# Tuning a nanobody against YckC

The target is the putative RDD family membrane protein YckC from Planococcus.

Target sequence: MNELTKKRLKAMLIDMAVSSAVSAALEPLVKKKVKTGFVPNVIMPSVVLWGLEAAEIGLAGQTLGQKAMGIKIVTADGGKPTTAQLLKRAMHRDSLSSMSYLKDRKSFEGNGGAVFPHDRYAGTLVKKL

Starting nanobody, numbered sequentially along the chain: QVQLQESGGGLVQPGGSLRLSCAASGDTSRILAVGWYRQAPGHQRELVAVKAGRVDSDYTESVKGRFTISRDNARKMVYLQMNSLKPEDTAVYYCNAIAPGRPSPDPSAYDYWGQGTQVTVSS

Modelled complex:
């Protein structure tokens, strides 16, 4: 793995840990209002992960994991991604990009790790700070 | 769609220089990254140089200090300046661009490739 890919992976692990802690804190409340396990076990954790990511990037420009690793998501022109771009990126990351990695790891982390498949779909890239 | 066309390949003596050009056409405003790859006979295509965004360039170790990738957005051109050429640099060189497309589990679905240009460094 190249250096930027390592940083991106570590950042995602940190963000997943934060998201998991938030989801765990909210789980008892959601289960009181929703009787099926699908919503609190699948839908709610995804909403928490994507919502935190969008909020942190929208308010601070970086997630906690990204800040810790010294990386940032930008558009091709260096600007801030829109909420729509972040949602497109997250949806691909958590569905199709996992399959992309198993299918062709070299192509996945190509371009020095700056543009994973979910970045390519969303029109974003990751830069070192 | 993005279309790419390479030029500038040829035959050169060891120690010589070549400049490869890649003309981009179509929906070039959405290009996130550009790159050069090469494929020698009997080998897999390998990354030579990549430029993501406006500032980040990266090179495979064997060409660092000898090759320079650049991008001219106004002219929609990508260049690879190759100096101090060695016989082991002999390959077909491909221009590559990365741009958004339909969602796909195949990471190569976002890649656009030129037809390739032959670079031969005679021993």
């Amino acid at each position: 793995m190249n250096e930027l890919t390592k940083k991106r992976l570590k950042a995602m692990l940190i963000d997943m840990a934060v998201s998991s802690a938030v989801s765990a804190a909210l789980e008892p409340l959601v289960k009181k209002k929703v009787k099926t396990g699908f919503v609190p076990n699948v839908i709610m954790p995804s909403v928490v992960l994507w919502g935190l990511e969008a909020a942190e990037i929208g308010l601070a420009g970086q997630t906690l994991g990204q800040k810790a690793m010294g990386i940032k998501i930008v558009t091709a022109d260096g600007g801030k991604p829109t909420t729509a771009q972040l949602l497109k990126r997250a949806m691909h990351r958590d569905s199709l990009s996992s399959m992309s990695y198993l299918k062709d790891r070299k192509s996945f982390e190509g371009n020095g790790g700056a543009v994973f498949p979910h970045d390519r779909y969303a029109g974003t890239l990751v830069k070192k700070l | 769609q993005v279309q790419l066309q390479e030029s500038g390949g040829g035959l050169v003596q060891p120690g010589g220089s070549l400049r490869l050009s890649c003309a981009a056409s179509g929906d070039t405003s959405r290009i996130l990254a550009v790159g050069w790859y090469r494929q020698a006979p009997g080998h897999q295509r390998e990354l030579v140089a990549v430029k993501a965004g406006r500032v980040d360039s990266d090179y495979t170790e064997s060409v660092k200090g000898r090759f320079t990738i650049s991008r001219d957005n106004a002219r929609k051109m990508v260049y690879l300046q190759m100096n101090s050429l060695k016989p082991e640099d002999t390959a077909v060189y491909y221009c590559n661009a990365i741009a958004p497309g339909r969602p796909s589990p195949d990471p190569s679905a976002y890649d656009y490739w030129g037809q390739g240009t032959q670079v031969t460094v005679s021993s």

Every structure here, and the effect of every substitution, is computed rather than measured.

## 1. Position 52

Q: Is predicted binding enhanced by A to P at position 52, in the binder's CDR2?

A: Yes, enhanced. Alanine only grazes target A114, whereas proline rests against both A114 and L125. Its ring probably fills this nonpolar patch better and may stiffen the loop. Elsewhere, binder V34 gains a backbone hydrogen bond to target N111, and binder D111 a salt bridge to target R120. This variant becomes the parent sequence.

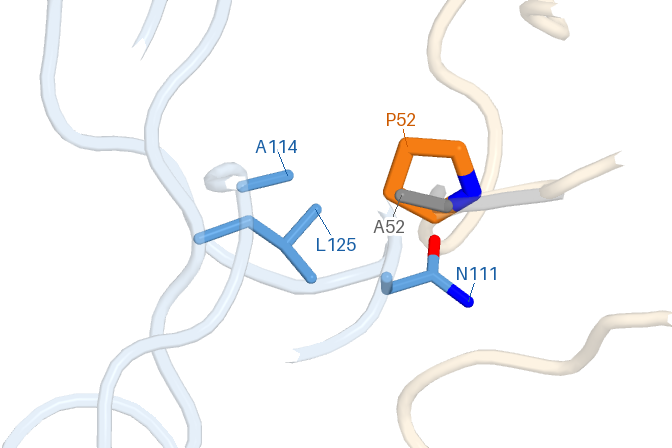
A to P at position 52, with the old side chain gray, the new one orange, and target N111, A114 and L125 blue. In every panel, a dashed line is a polar contact in that particular model; the discussion ignores those that don't recur across predictions.

## 2. Positions 54 and 108

Q: Good or bad for modelled binding: R to N at position 54 with S to A at position 108?

A: Neither, so the parent sequence stays. Binder N54 loses arginine's contact with target D77 but keeps the backbone hydrogen bond to target A76, which needs no particular side chain. In CDR3, residue 108 only brushes target S107 either way.

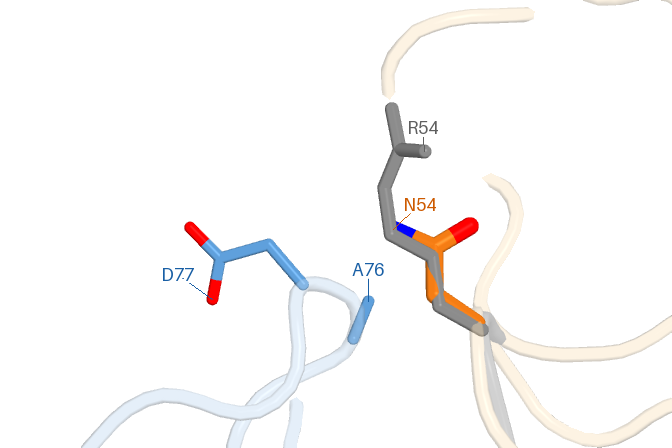
R to N at position 54, beside target A76 and D77.

## 3. Positions 53 and 110

Q: Does G to V at position 53 with Y to F at position 110 improve predicted binding, or is it a liability?

A: It's a liability, and is dropped. Binder F110 still lies against target R120 and Y121, and binder V53 meets target A76. However, binder A33 and V34 lose target N111, perhaps because added bulk at 53 shifts the fit.

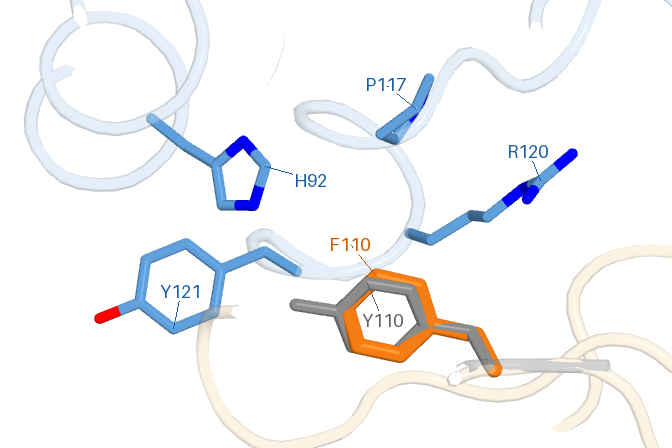
Y to F at position 110, with target H92, P117, R120 and Y121.

## 4. Positions 54 and 100

Q: Does R to N at position 54 with P to Q at position 100 help or hurt?

A: It helps predicted binding greatly. Binder N54 hydrogen-bonds to target D77. In CDR3, where proline made only glancing contact, Q100 bonds to the backbone of target Y121 and touches G123. The backbones of binder G101 and A109 now bond to target R120, although its salt bridge is lost.

Removing proline may let the loop settle around that arginine, but neither substitution is tested alone. Both enter the parent sequence.

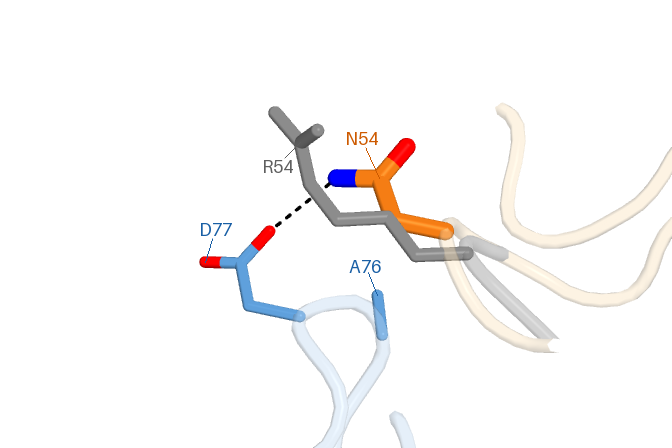
R to N at position 54, near target A76 and D77.

## 5. Positions 102, 103 and 111

Q: Is computed binding enhanced by R to K at position 102, P to F at position 103 and D to Q at position 111?

A: Yes, enhanced. Binder F103 reaches target H92 as well as Y121, plausibly because an aromatic ring suits these ringed neighbours. Binder Q111 gains a hydrogen bond to the backbone of target S107, while residue 102 stays peripheral. The backbones of binder S104 and D106 also engage target R120. The three substitutions are carried forward as a group.

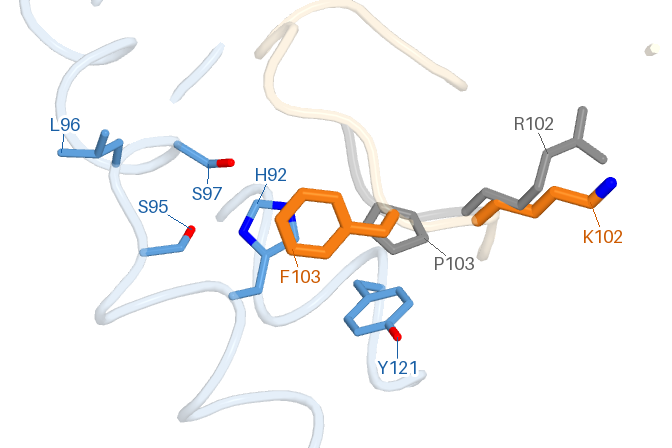
P to F at position 103 and R to K at position 102, with target H92 and Y121.

## 6. Positions 100 and 108

Q: Good or bad for predicted binding: Q to P at position 100 with S to A at position 108?

A: Bad, so neither is kept. Proline gives up target G123, and binder S104 loses its bond to target R120. Residue 108 has little contact before or after, making proline's constraint on the loop the likelier cause.

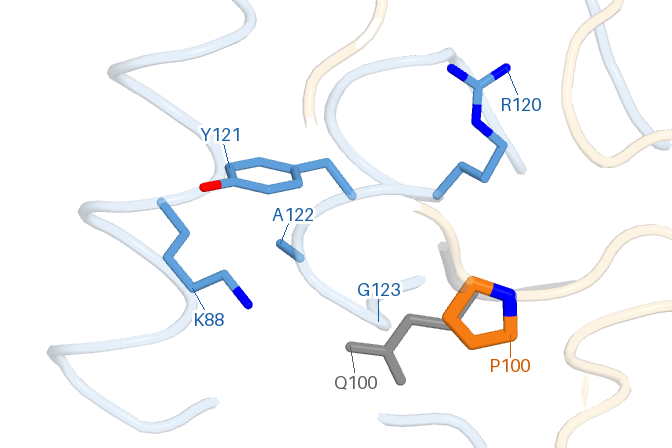
Q to P at position 100, with target R120, Y121 and G123.

## 7. Positions 33, 55 and 110

Q: Do A to R at position 33, V to L at position 55 and Y to I at position 110 improve modelled binding, or are they a liability?

A: Together they are a severe liability, and are discarded. In the parent sequence, these residues touch target N111, K127 and R120, respectively. The variant cannot be placed reliably on the target, so contacts cannot tell us which substitution is responsible.

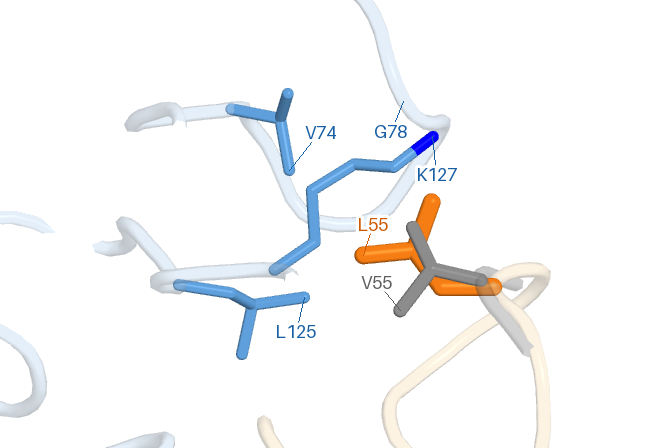
V to L at position 55, overlaid on the parent sequence's pose, near target V74, L125 and K127.

## 8. Positions 50, 103 and 107

Q: Do V to A at position 50, F to V at position 103 and P to L at position 107 help or hurt?

A: They hurt predicted binding and are left behind. All three keep most of their partners, but binder S104 loses its backbone bonds to target H92 and R120. The original phenylalanine and proline may help shape the loop between them.

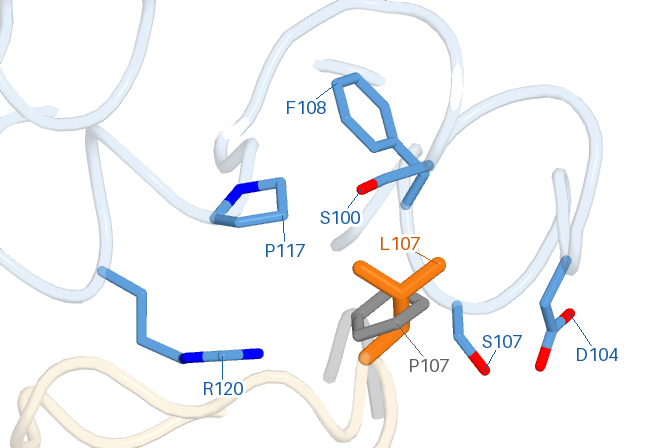
P to L at position 107, with target S100, D104, F108 and R120.

## 9. Positions 52 and 101

Q: Is expected binding enhanced by P to A at position 52 with G to S at position 101?

A: No, diminished, and the parent sequence stands. Binder S101 adds a hydrogen bond to target R120, but binder S104 loses one, and binder A52 lets go of target A114. Given variant 1, losing proline probably contributes.

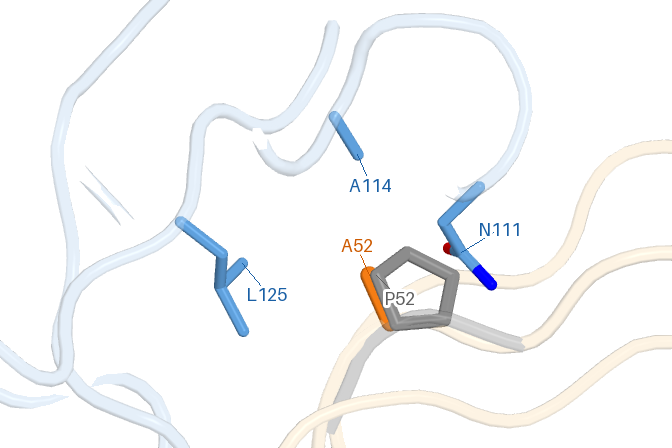
P to A at position 52, with target N111, A114 and L125.

## 10. Positions 34 and 105

Q: Good or bad for computed binding: V to L at position 34 with P to V at position 105?

A: Neither, and the pair is not adopted. In CDR1, L34 still bonds to target N111, while binder V105 retains target S97 and S100. Both positions hydrogen-bond through their backbones, which may explain the tolerance.

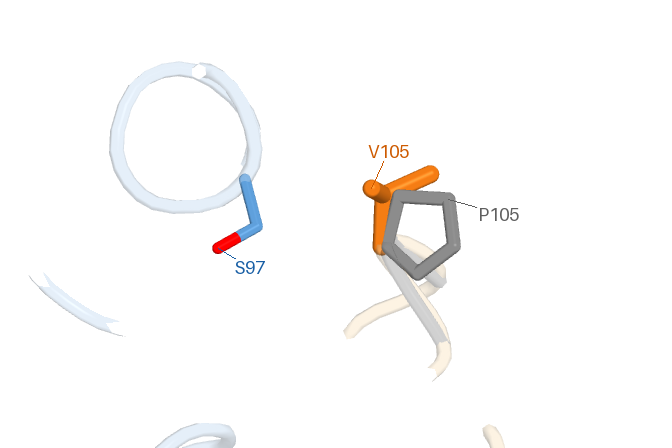
P to V at position 105, beside target S97.

## 11. Positions 32 and 55

Q: Does L to G at position 32 with V to W at position 55 improve predicted binding, or is it a liability?

A: It's a major liability, and is rejected. No dependable complex emerges, so any explanation is tentative. Glycine removes the side chain nestled against target V115, G123 and L125, and tryptophan may be too large beside target K127.

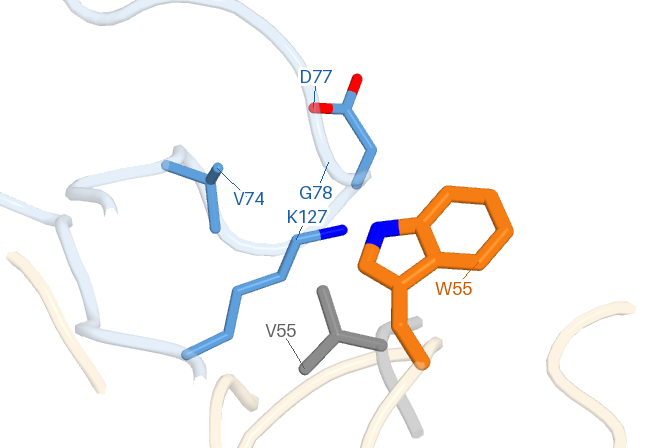
V to W at position 55, with target V74, D77 and K127.

## 12. Position 55

Q: Does V to I at position 55 help or hurt modelled binding?

A: Neither, so valine stays. Isoleucine keeps target K127 and also reaches target V74 and L125. A slightly larger nonpolar residue appears to fit, but its extra contacts bring no evident benefit.

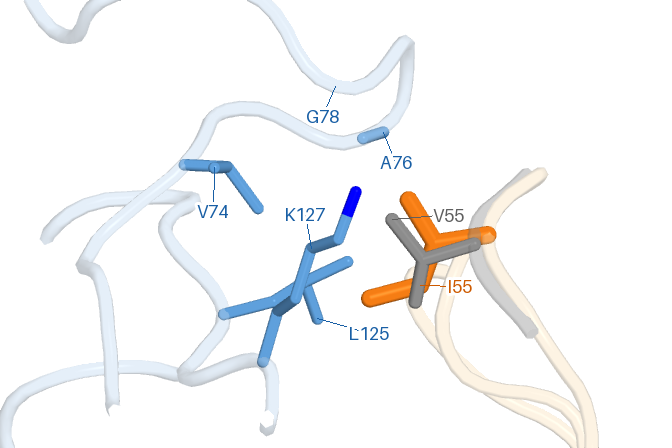
V to I at position 55, with target V74, L125 and K127.

## 13. Positions 52, 98 and 108

Q: Is predicted binding enhanced by P to Y at position 52, I to Y at position 98 and S to D at position 108?

A: No, sharply diminished, and none is retained. Both tyrosines keep their predecessors' partners, though their bulk may explain why binder V34 loses target N111. Binder D108 hydrogen-bonds to target S107 but sits near target D104, where the two negative charges probably repel.

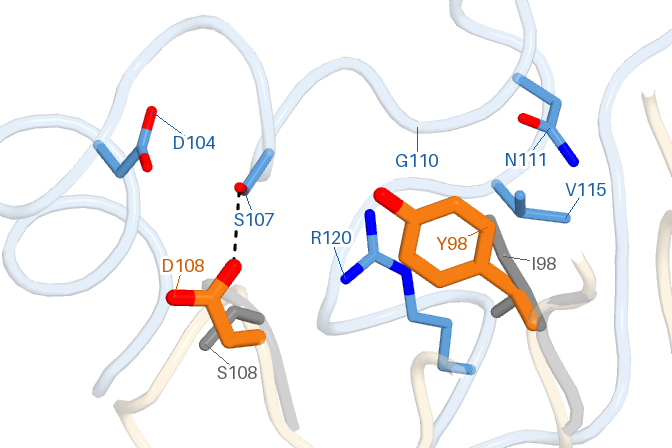
I to Y at position 98 and S to D at position 108, with target D104, S107, N111 and R120.

## 14. Positions 101, 103 and 104

Q: Good or bad for expected binding: G to I at position 101, F to W at position 103 and S to Y at position 104?

A: Very bad, so the parent sequence remains. Binder I101 adds contact with target R120 and Y121, but binder W103 finds no stable partner, and Y104 lacks serine's backbone bonds to target H92 and R120. Three larger side chains probably overcrowd this stretch of CDR3.

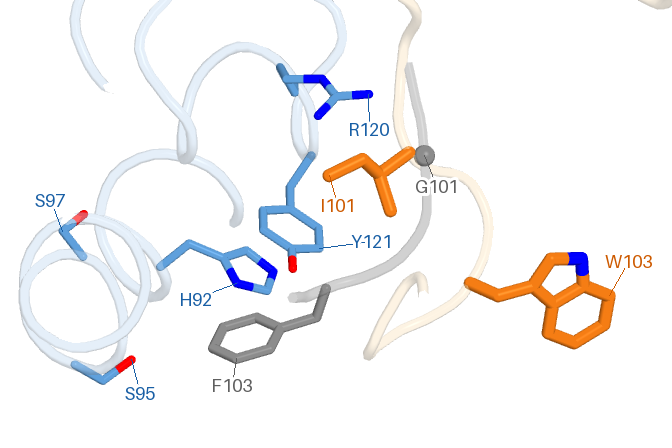
G to I at position 101 and F to W at position 103, with target H92, R120 and Y121.

## 15. Positions 100 and 105

Q: Does Q to P at position 100 with P to F at position 105 improve computed binding, or is it a liability?

A: It's a liability, and is set aside. Binder F105 reaches target L96 but forfeits the bond to target S100. Binder G101, S104 and D106 lose their backbone bonds to target R120, again consistent with proline at 100 distorting the loop.

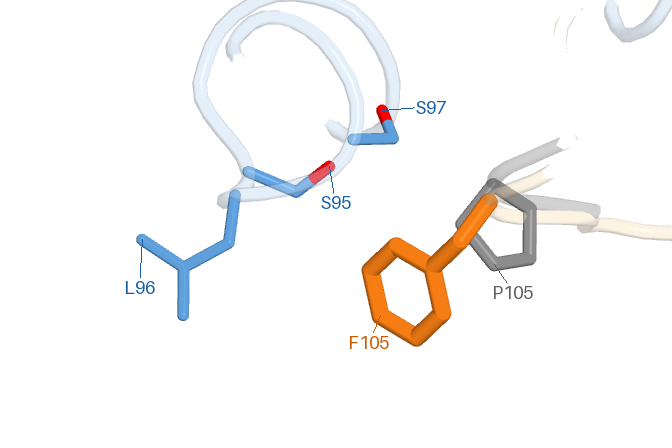
P to F at position 105, with target S95, L96 and S97.

## 16. Position 53

Q: Does G to I at position 53 help or hurt?

A: It hurts predicted binding, so glycine stays. Isoleucine presses against target A76 and L125, which glycine only skims. Binder P52 loses target L125, binder N54 rearranges its hydrogen bonds, and binder V34 loses target N111. As in variant 3, a side chain here seems to displace its neighbours.

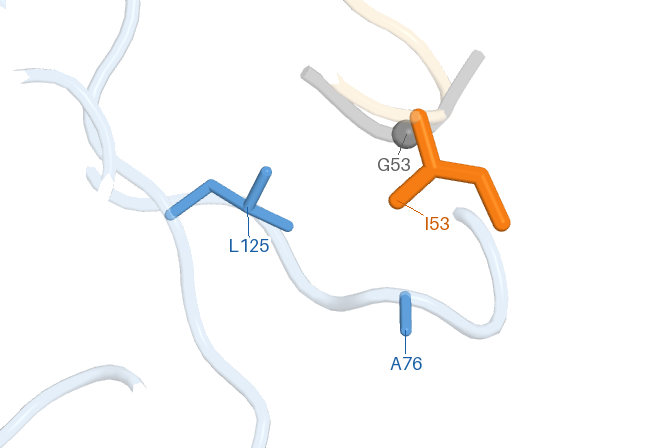
G to I at position 53, beside target A76 and L125.

## What this target wants from a binder

The best design is variant 5, predicted to bind far better than the start. It carries P52, N54, Q100, K102, F103 and Q111.

Final sequence: QVQLQESGGGLVQPGGSLRLSCAASGDTSRILAVGWYRQAPGHQRELVAVKPGNVDSDYTESVKGRFTISRDNARKMVYLQMNSLKPEDTAVYYCNAIAQGKFSPDPSAYQYWGQGTQVTVSS

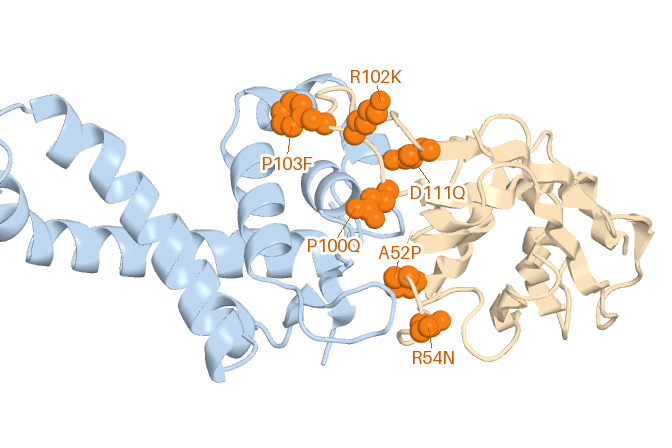
The final complex, with the target pale blue, the binder pale orange and the changed side chains as orange spheres.

The predictions favor a CDR3 whose backbone surrounds target R120, bonding through binder positions 101, 104, 106 and 109. The preferred loop has glutamine rather than proline at 100, small residues at 101 and 104, and phenylalanine at 103 against target H92 and Y121, although these are tested only in combinations.

They also favor nonpolar contact with target A114, V115 and L125, supplied by binder L32, P52 and I98. Proline at 52 and glycine at 53 have the clearest individual support. Modest aliphatic swaps can be tolerated at binder positions 34, 55 and 105.

The predictions argue against branched side chains at binder position 53. Less directly, they caution against enlarging 101, 103 and 104 together, stripping the side chain from 32, or placing a negative charge near target D104.